Shaping a minibinder against a bacterial hemerythrin-like protein

The starting design is an 83-residue minibinder that lays its first and third helices against the helices of its target, a bacterial hemerythrin-like domain-containing protein.

Target sequence: MTDIFTRLKQDHDRHREMLERVADTSGDTKERRQSFEQLRIDVSAHANAEEQSLYAEMLARPDLQDKGRHSVAEHKEADDYFEDLVDMDFSSTGWLARFKTLKERLEHHMDEEENEIFAAAKEDLSEERAEELARIFDERKPEEKQEVA

Starting design: HLTEPELEDNMEKYILKLIKKKKDEYIDMTNEEIDEVFDEIYEKSVEKFPDLEPRTIAAFIKRLKAMVKYAAVLGRKKRAAAQ

This is the structural model for those sequences.
Amino acid sequence: MTDIFTRLKQDHDRHREMLERVADTSGDTKERRQSFEQLRIDVSAHANAEEQSLYAEMLARPDLQDKGRHSVAEHKEADDYFEDLVDMDFSSTGWLARFKTLKERLEHHMDEEENEIFAAAKEDLSEERAEELARIFDERKPEEKQEVA
Amino acid sequence: HLTEPELEDNMEKYILKLIKKKKDEYIDMTNEEIDEVFDEIYEKSVEKFPDLEPRTIAAFIKRLKAMVKYAAVLGRKKRAAAQ
């Protein structure tokens, strides 16, 4: 059985690959539009499901509350970037520049979660509880993908 | 009407403070009771931050309300497992 930390990192690794693919596109192509849309849906659904599993568990822990608030704000910031990019001219150099800024912020966010937040949460969670949170995440993410699509 | 990041940060801190006041109560609330608490938080927040668009406040509240509802579910499961 996988635990929540391994499960979230698997998504993060895939998101890093998806971010690279979109960043490597040029102009308003089918590839850019499709890869960007797949990234947007997966990242937004991941963020929502993460909040409804790991961060919901962590809500009662004083040491993690400010980091939890910060992470939620970063999730909203990412969604705002996605909304901006949807409305921009996909062929413009401004589109790619804006996307690369989002990529940098998301990679920093994922690094911060993996290096700081997961480490702190592991100190408080049993292996069995961490495995249960992974199951909850996997229940929530498909529902959130339907909501954000 | 774009707002400054500092104003949004202050709004987020304010809302989290209101949520924390009831932190021990949510485990025993229904989803509908949690909705009512967050409706009150929304009303207070709009009044406190008139320079922020109401939709910006509502978006943050929507995320936190979902998190609180699932925290209540998880807390009830933990309590049941401990008995």

The binder's first helix gathers Asp9, Glu12, Lys13 and Leu16 around target Arg69. Along its third helix, Arg63 forms salt bridges with target Glu51 and Asp79, while Phe60, Met67, Ala71 and Leu74 cover a surface that includes target Val72, Leu59 and Ala56. All structures and changes in binding here are computed rather than measured. Each round tests a mutation against the parent, the best design so far.

Binder Ala59, on the third helix, only grazes target Lys76. Is tyrosine in place of Ala59 predicted to improve on the parent? No, the two are roughly equal, and alanine stays. The tyrosine rests against target Lys76 and hydrogen bonds to Asp79, but binder Arg63 loses touch with target His75, which may offset the gain.

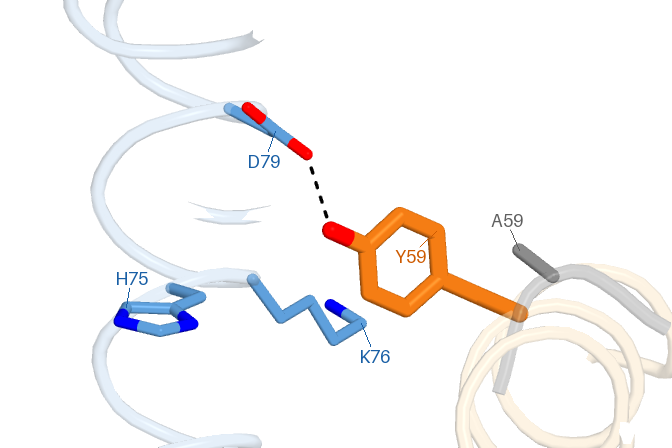
Tyrosine (orange) in place of Ala59 (gray), with target His75, Lys76 and Asp79 in blue. Each close-up shows one of several predicted models, with close polar atoms joined by dashes; only those that persist from model to model count as bonds in the text.

Farther along that helix, Lys78 forms a salt bridge with target Glu57, near the target's Arg61 and Arg129. Is the target expected to be bound less tightly with arginine in place of Lys78? No, about equally tightly, so lysine remains. Arginine keeps the salt bridge and the positively charged neighbors, probably leaving attraction and repulsion in much the same balance.

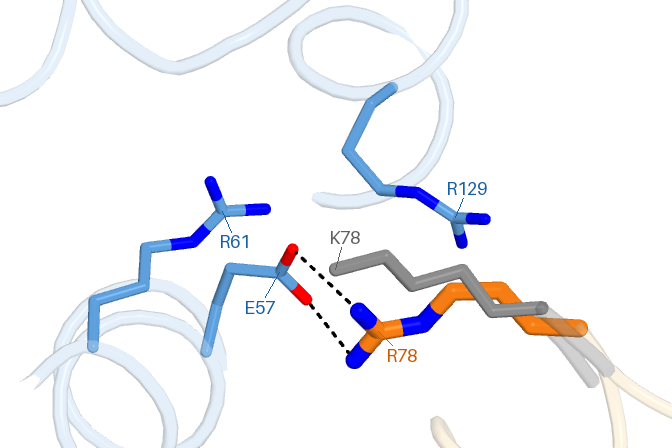
Arginine in place of Lys78, with target Glu57, Arg61 and Arg129.

Next door, binder Lys77 makes only slight contact with target Glu132. What is the verdict on arginine in place of Lys77: tighter, looser or the same? Tighter, by prediction, and this variant becomes the parent. Arg77 forms salt bridges with target Glu132 and Glu139, perhaps because its broad, far-reaching guanidinium group meets these acids more readily than lysine's amine does. Elsewhere, binder Lys20 and Phe60 let go of target Gln65 and Val72, respectively.

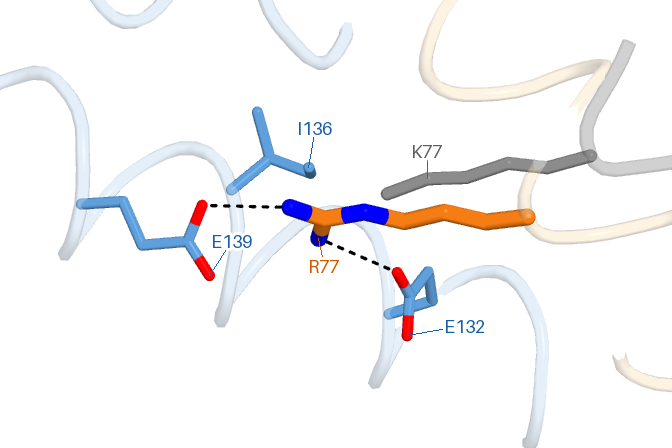
Arginine in place of Lys77, with target Glu132, Ile136 and Glu139.

Ala66, within the binder's third helix, sits against target Gln52. Does tyrosine in place of Ala66 enhance predicted binding? No, it reduces it greatly, and alanine is kept. The variant cannot be placed reliably on the target, so there are no new contacts to interpret. A plausible guess is that the ring needs more room than this spot offers.

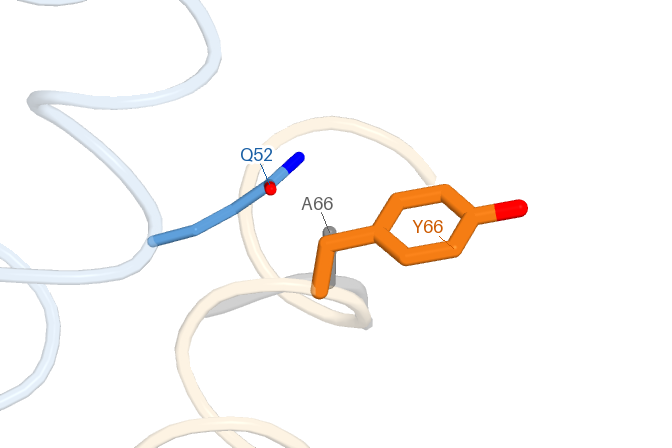
Tyrosine in place of Ala66, laid onto the parent's pose beside target Gln52.

Leu74, on the same helix, touches target Ala56, Glu57, Leu133 and Ile136, and has a backbone hydrogen bond with target Arg129. Would serine in place of Leu74 be a predicted improvement? No, it comes out about level, and the parent stands. Serine merely brushes target Glu132 and Ile136. Losing so much packing at no clear cost suggests that this leucine contributes less than its contacts imply.

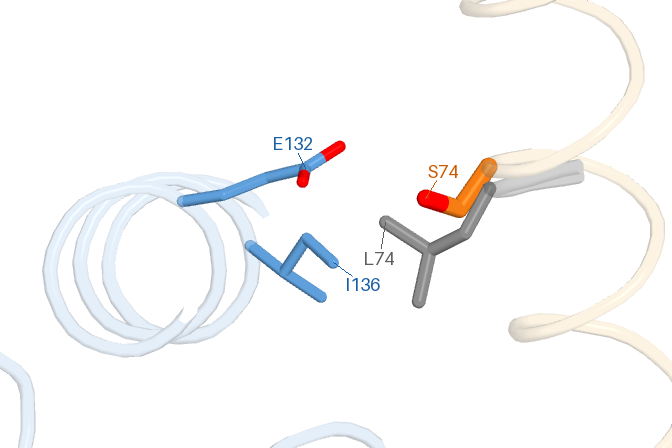
Serine in place of Leu74 near target Glu132 and Ile136, with the parent laid onto the new pose.

On the first helix, the parent's Lys20 has no lasting contact with the target. Will modelled binding be less tight with phenylalanine in place of Lys20? No, it is tighter, and the mutation is carried forward. The ring settles on target Leu59 and Ala60, while binder Leu16 gains contact with target Gln65 and binder Tyr70 with target Ile136. Covering nonpolar surface may help in this parent, though the adjustments elsewhere could also matter.

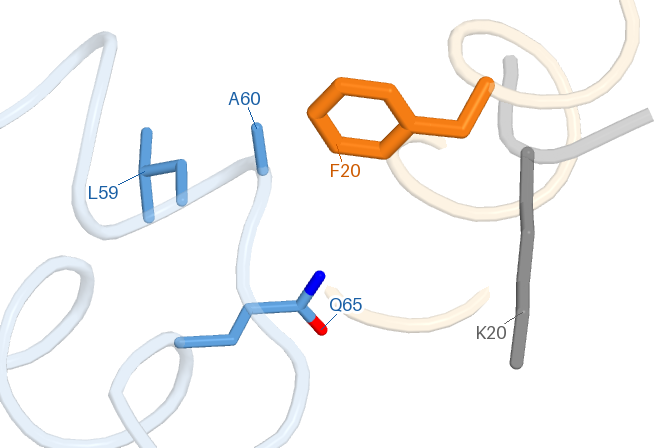
Phenylalanine in place of Lys20, with target Leu59, Ala60 and Gln65.

In this new parent, Arg77 pairs with target Glu139. Does aspartate in place of Arg77 make predicted binding tighter, looser or the same? Far looser, so arginine stays. Aspartate finds no stable partner, and binder Tyr70 loses its hydrogen bond to target Glu139. A short, negative side chain is probably ill suited to this acidic part of the target.

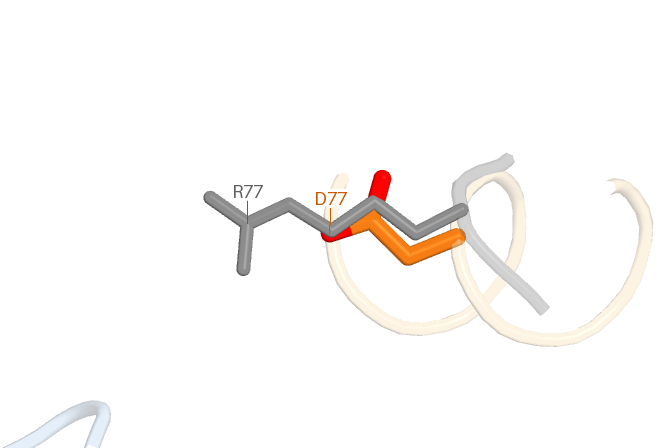
Aspartate in place of Arg77, with the parent laid onto the new pose.

Binder Leu16 lies against target Gln65 and Arg69. Does alanine in place of Leu16 strengthen computed binding? No, it weakens it sharply, and leucine is retained. Alanine still touches target Arg69, but the binder shifts, and its Phe20 leaves target Ala60. Leucine's bulk seems to help seat the first helix.

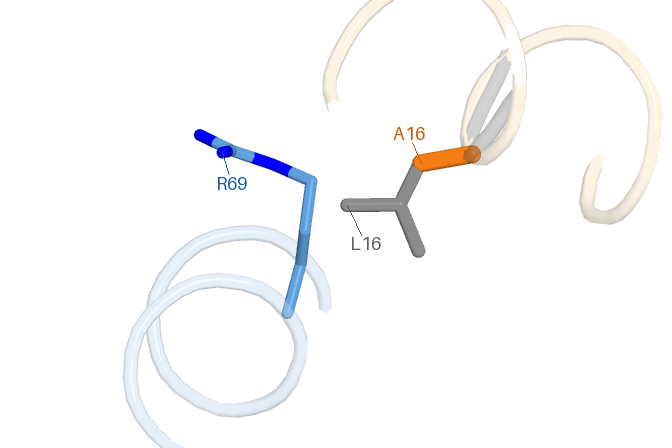
Alanine in place of Leu16 near target Arg69, with the parent laid onto the new pose.

A turn away, binder Glu12 leans on target Arg69 and forms a salt bridge with it. Is methionine in place of Glu12 predicted to improve on the parent? Yes, by a wide margin, and it becomes the new parent. Methionine lies along target Arg69 and reaches Val72 and Ala73, while binder Phe60 gains contact with target Val72, Ala73 and Lys76. Burying this patch is apparently worth more than the salt bridge.

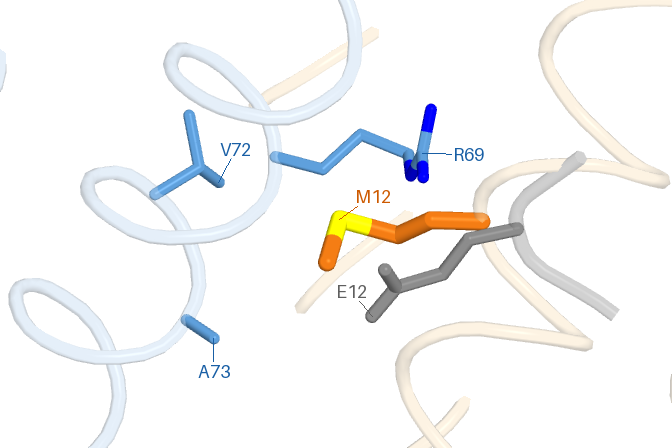
Methionine in place of Glu12, with target Arg69, Val72 and Ala73.

Back on the third helix, Leu74 now touches just target Ile136. Should we expect a looser hold with tyrosine in place of Leu74? No, the predicted hold is about as tight, and leucine stays. Tyrosine meets target Ile136, Glu139 and Arg140 and hydrogen bonds to Glu139. Binder Tyr70, however, gives up its own contacts with target Ile136 and Glu139, so one tyrosine may simply take over from the other.

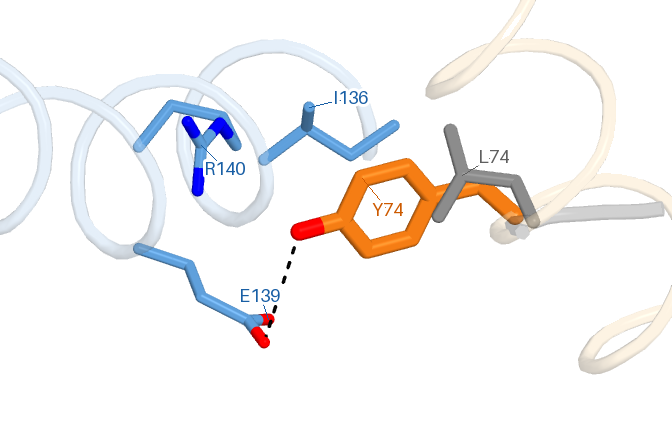
Tyrosine in place of Leu74, with target Ile136, Glu139 and Arg140.

Binder Phe60 covers target Val72, Ala73 and Lys76. How does tyrosine in place of Phe60 fare: tighter, looser or the same? About the same in the prediction, leaving the parent unchanged. The ring touches the same residues, and its added hydroxyl appears neither to help nor to interfere.

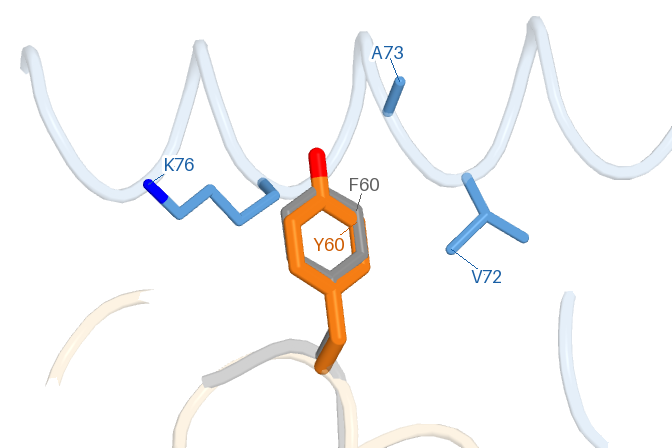
Tyrosine in place of Phe60, with target Val72, Ala73 and Lys76.

Binder Arg63 bridges target Glu51 and Asp79, hydrogen bonds to Asn48 and lies against His75 and Lys76. Does lysine in place of Arg63 enhance modelled binding? No, binding is essentially unaltered, and arginine remains. Lysine loses the hydrogen bond but preserves the salt bridges and packing, suggesting that a long, positive side chain is enough here.

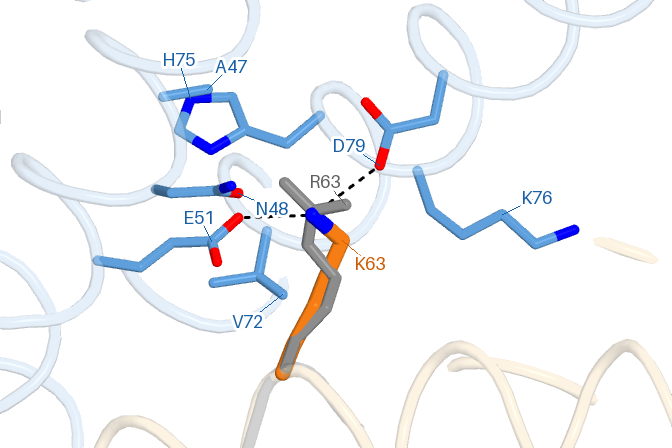
Lysine in place of Arg63, with target residues including Asn48, Glu51, His75 and Asp79.

The parent's Leu16 now nestles against target Leu59, Gln65 and Arg69. Is lysine in place of Leu16 a predicted improvement? No, it is a step backward and is set aside. Lysine keeps contact with target Gln65 but brings a positive charge near Arg69, and binder Phe20 comes away from target Leu59 and Ala60. As with alanine, lost nonpolar packing is a likely cause, here compounded by repulsion.

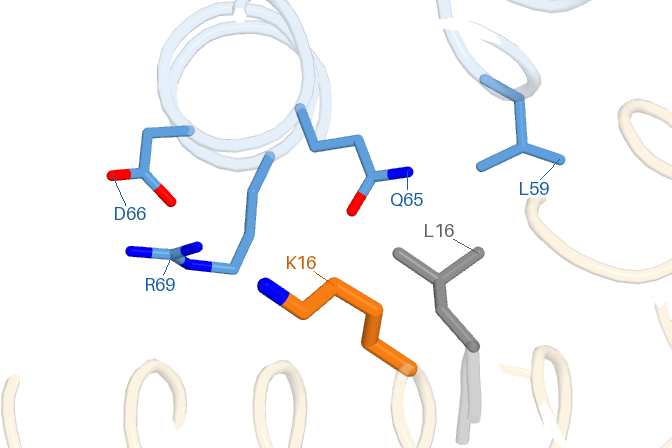
Lysine in place of Leu16, with target Leu59, Gln65, Asp66 and Arg69.

Binder Met12 spans target Arg69, Val72 and Ala73. Will the target be held less tightly with glutamine in place of Met12? Yes, much less tightly by prediction, so methionine stays. Glutamine hydrogen bonds to target Arg69 but misses Val72 and Ala73, and binder Phe60 loses its packing too. Glutamine and glutamate are both close to methionine in size, which points to nonpolar character as what this position needs.

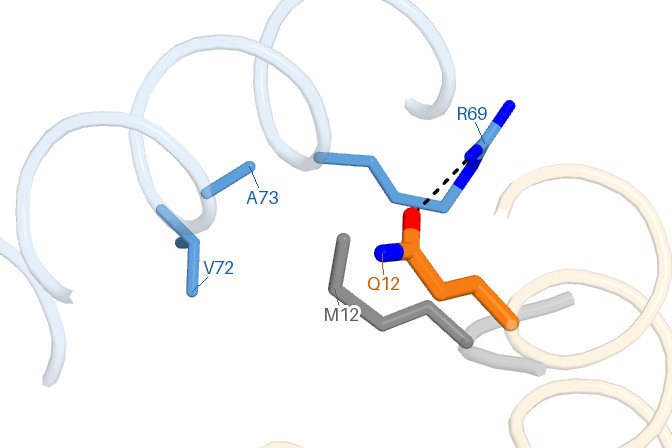
Glutamine in place of Met12, with target Arg69, Val72 and Ala73.

Binder Phe20 rests on target Leu59 and Ala60. With lysine in place of Phe20, restoring the starting residue, is computed binding tighter, looser or the same? About the same, and phenylalanine is kept. Lysine again makes no persistent contact, so the contacts do not explain why the earlier gain is not undone. Perhaps the ring matters less once Met12 helps anchor the helix.

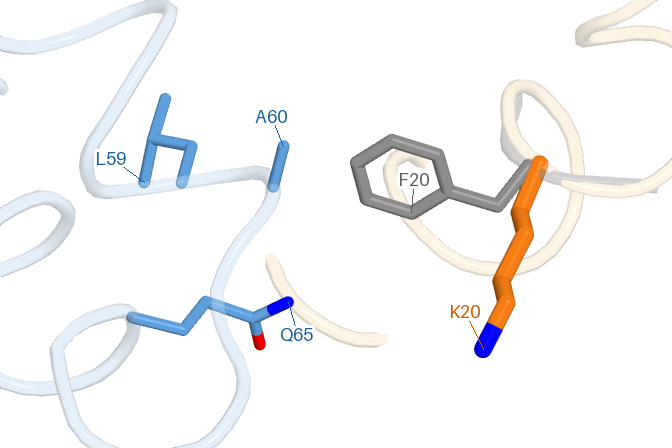
Lysine in place of Phe20, with target Leu59, Ala60 and Gln65.

The binder's Phe60 still lies over target Val72, Ala73 and Lys76. Does arginine in place of Phe60 enhance predicted binding? No, it reduces it, and the parent stands. Arginine leaves that patch for a salt bridge with target Glu51, and binder Met12 also slips off target Val72 and Ala73. The new charge pair probably cannot repay the packing that either aromatic ring supplies.

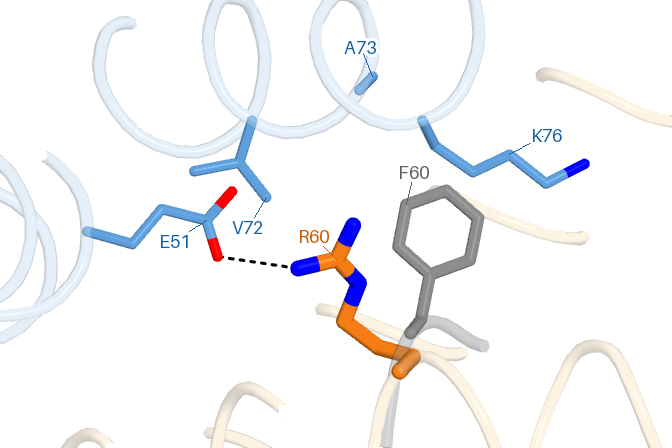
Arginine in place of Phe60, with target Glu51, Val72, Ala73 and Lys76.

Early in the binder's first helix, Asp9 forms a salt bridge with target Arg69. Is proline in place of Asp9 predicted to do better than the parent? No, it does worse, and aspartate stays. A backbone hydrogen bond to target Arg69 replaces the salt bridge. The lost charge may be responsible, as may proline's tendency to disturb a helix, and this round cannot separate the two.

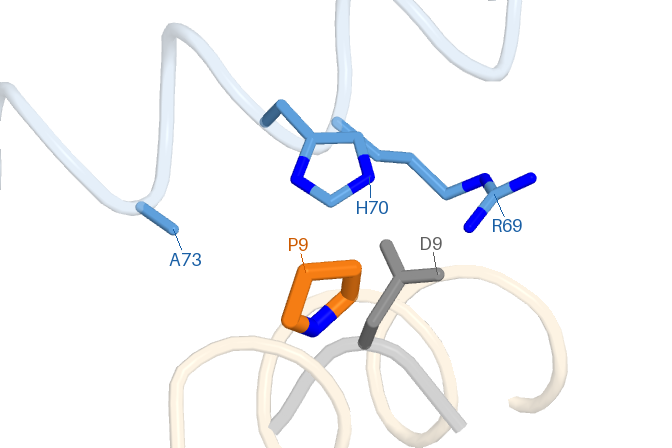
Proline in place of Asp9, with target Arg69, His70 and Ala73.

The best design overall carries methionine in place of Glu12, phenylalanine in place of Lys20 and arginine in place of Lys77. It is predicted to bind far better than the starting design, and its interface is modelled with confidence.

Final design: HLTEPELEDNMMKYILKLIFKKKDEYIDMTNEEIDEVFDEIYEKSVEKFPDLEPRTIAAFIKRLKAMVKYAAVLGRRKRAAAQ

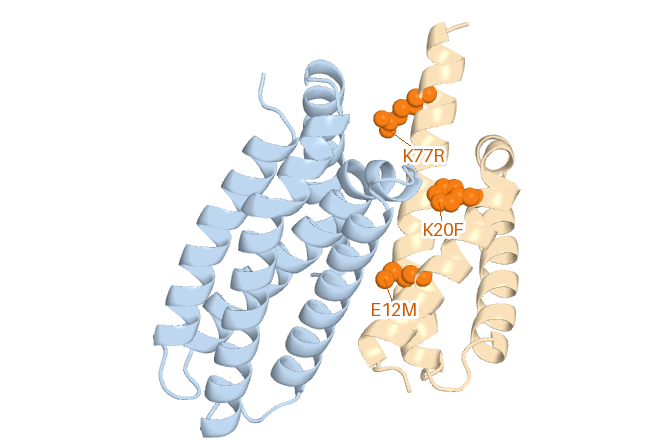
The final complex, with the target in pale blue, the binder in pale orange and its changed side chains Met12, Phe20 and Arg77 as orange spheres.

Against this target, the predictions favor nonpolar cover over its Val72, Ala73 and Leu59 and along its Arg69. On the binder, that means a long nonpolar side chain such as methionine at position 12, leucine at 16, and phenylalanine or tyrosine at 60. Phenylalanine at 20 helps in one setting but appears dispensable alongside Met12.

Around this core they favor complementary charges: arginine at binder position 77 for target Glu139, arginine or lysine at 63 for target Glu51 and Asp79, and aspartate at 9 for target Arg69. Binder positions 59, 74 and 78 tolerate the mutations tried without clear benefit.

The binder changes to avoid, by these predictions, are a polar residue at 12, a small or positive one at 16, arginine at 60, a bulky ring at 66, an acid at 77 and proline at 9. A new hydrogen bond or salt bridge is not expected to help when it leaves the target's Val72 and Ala73 uncovered.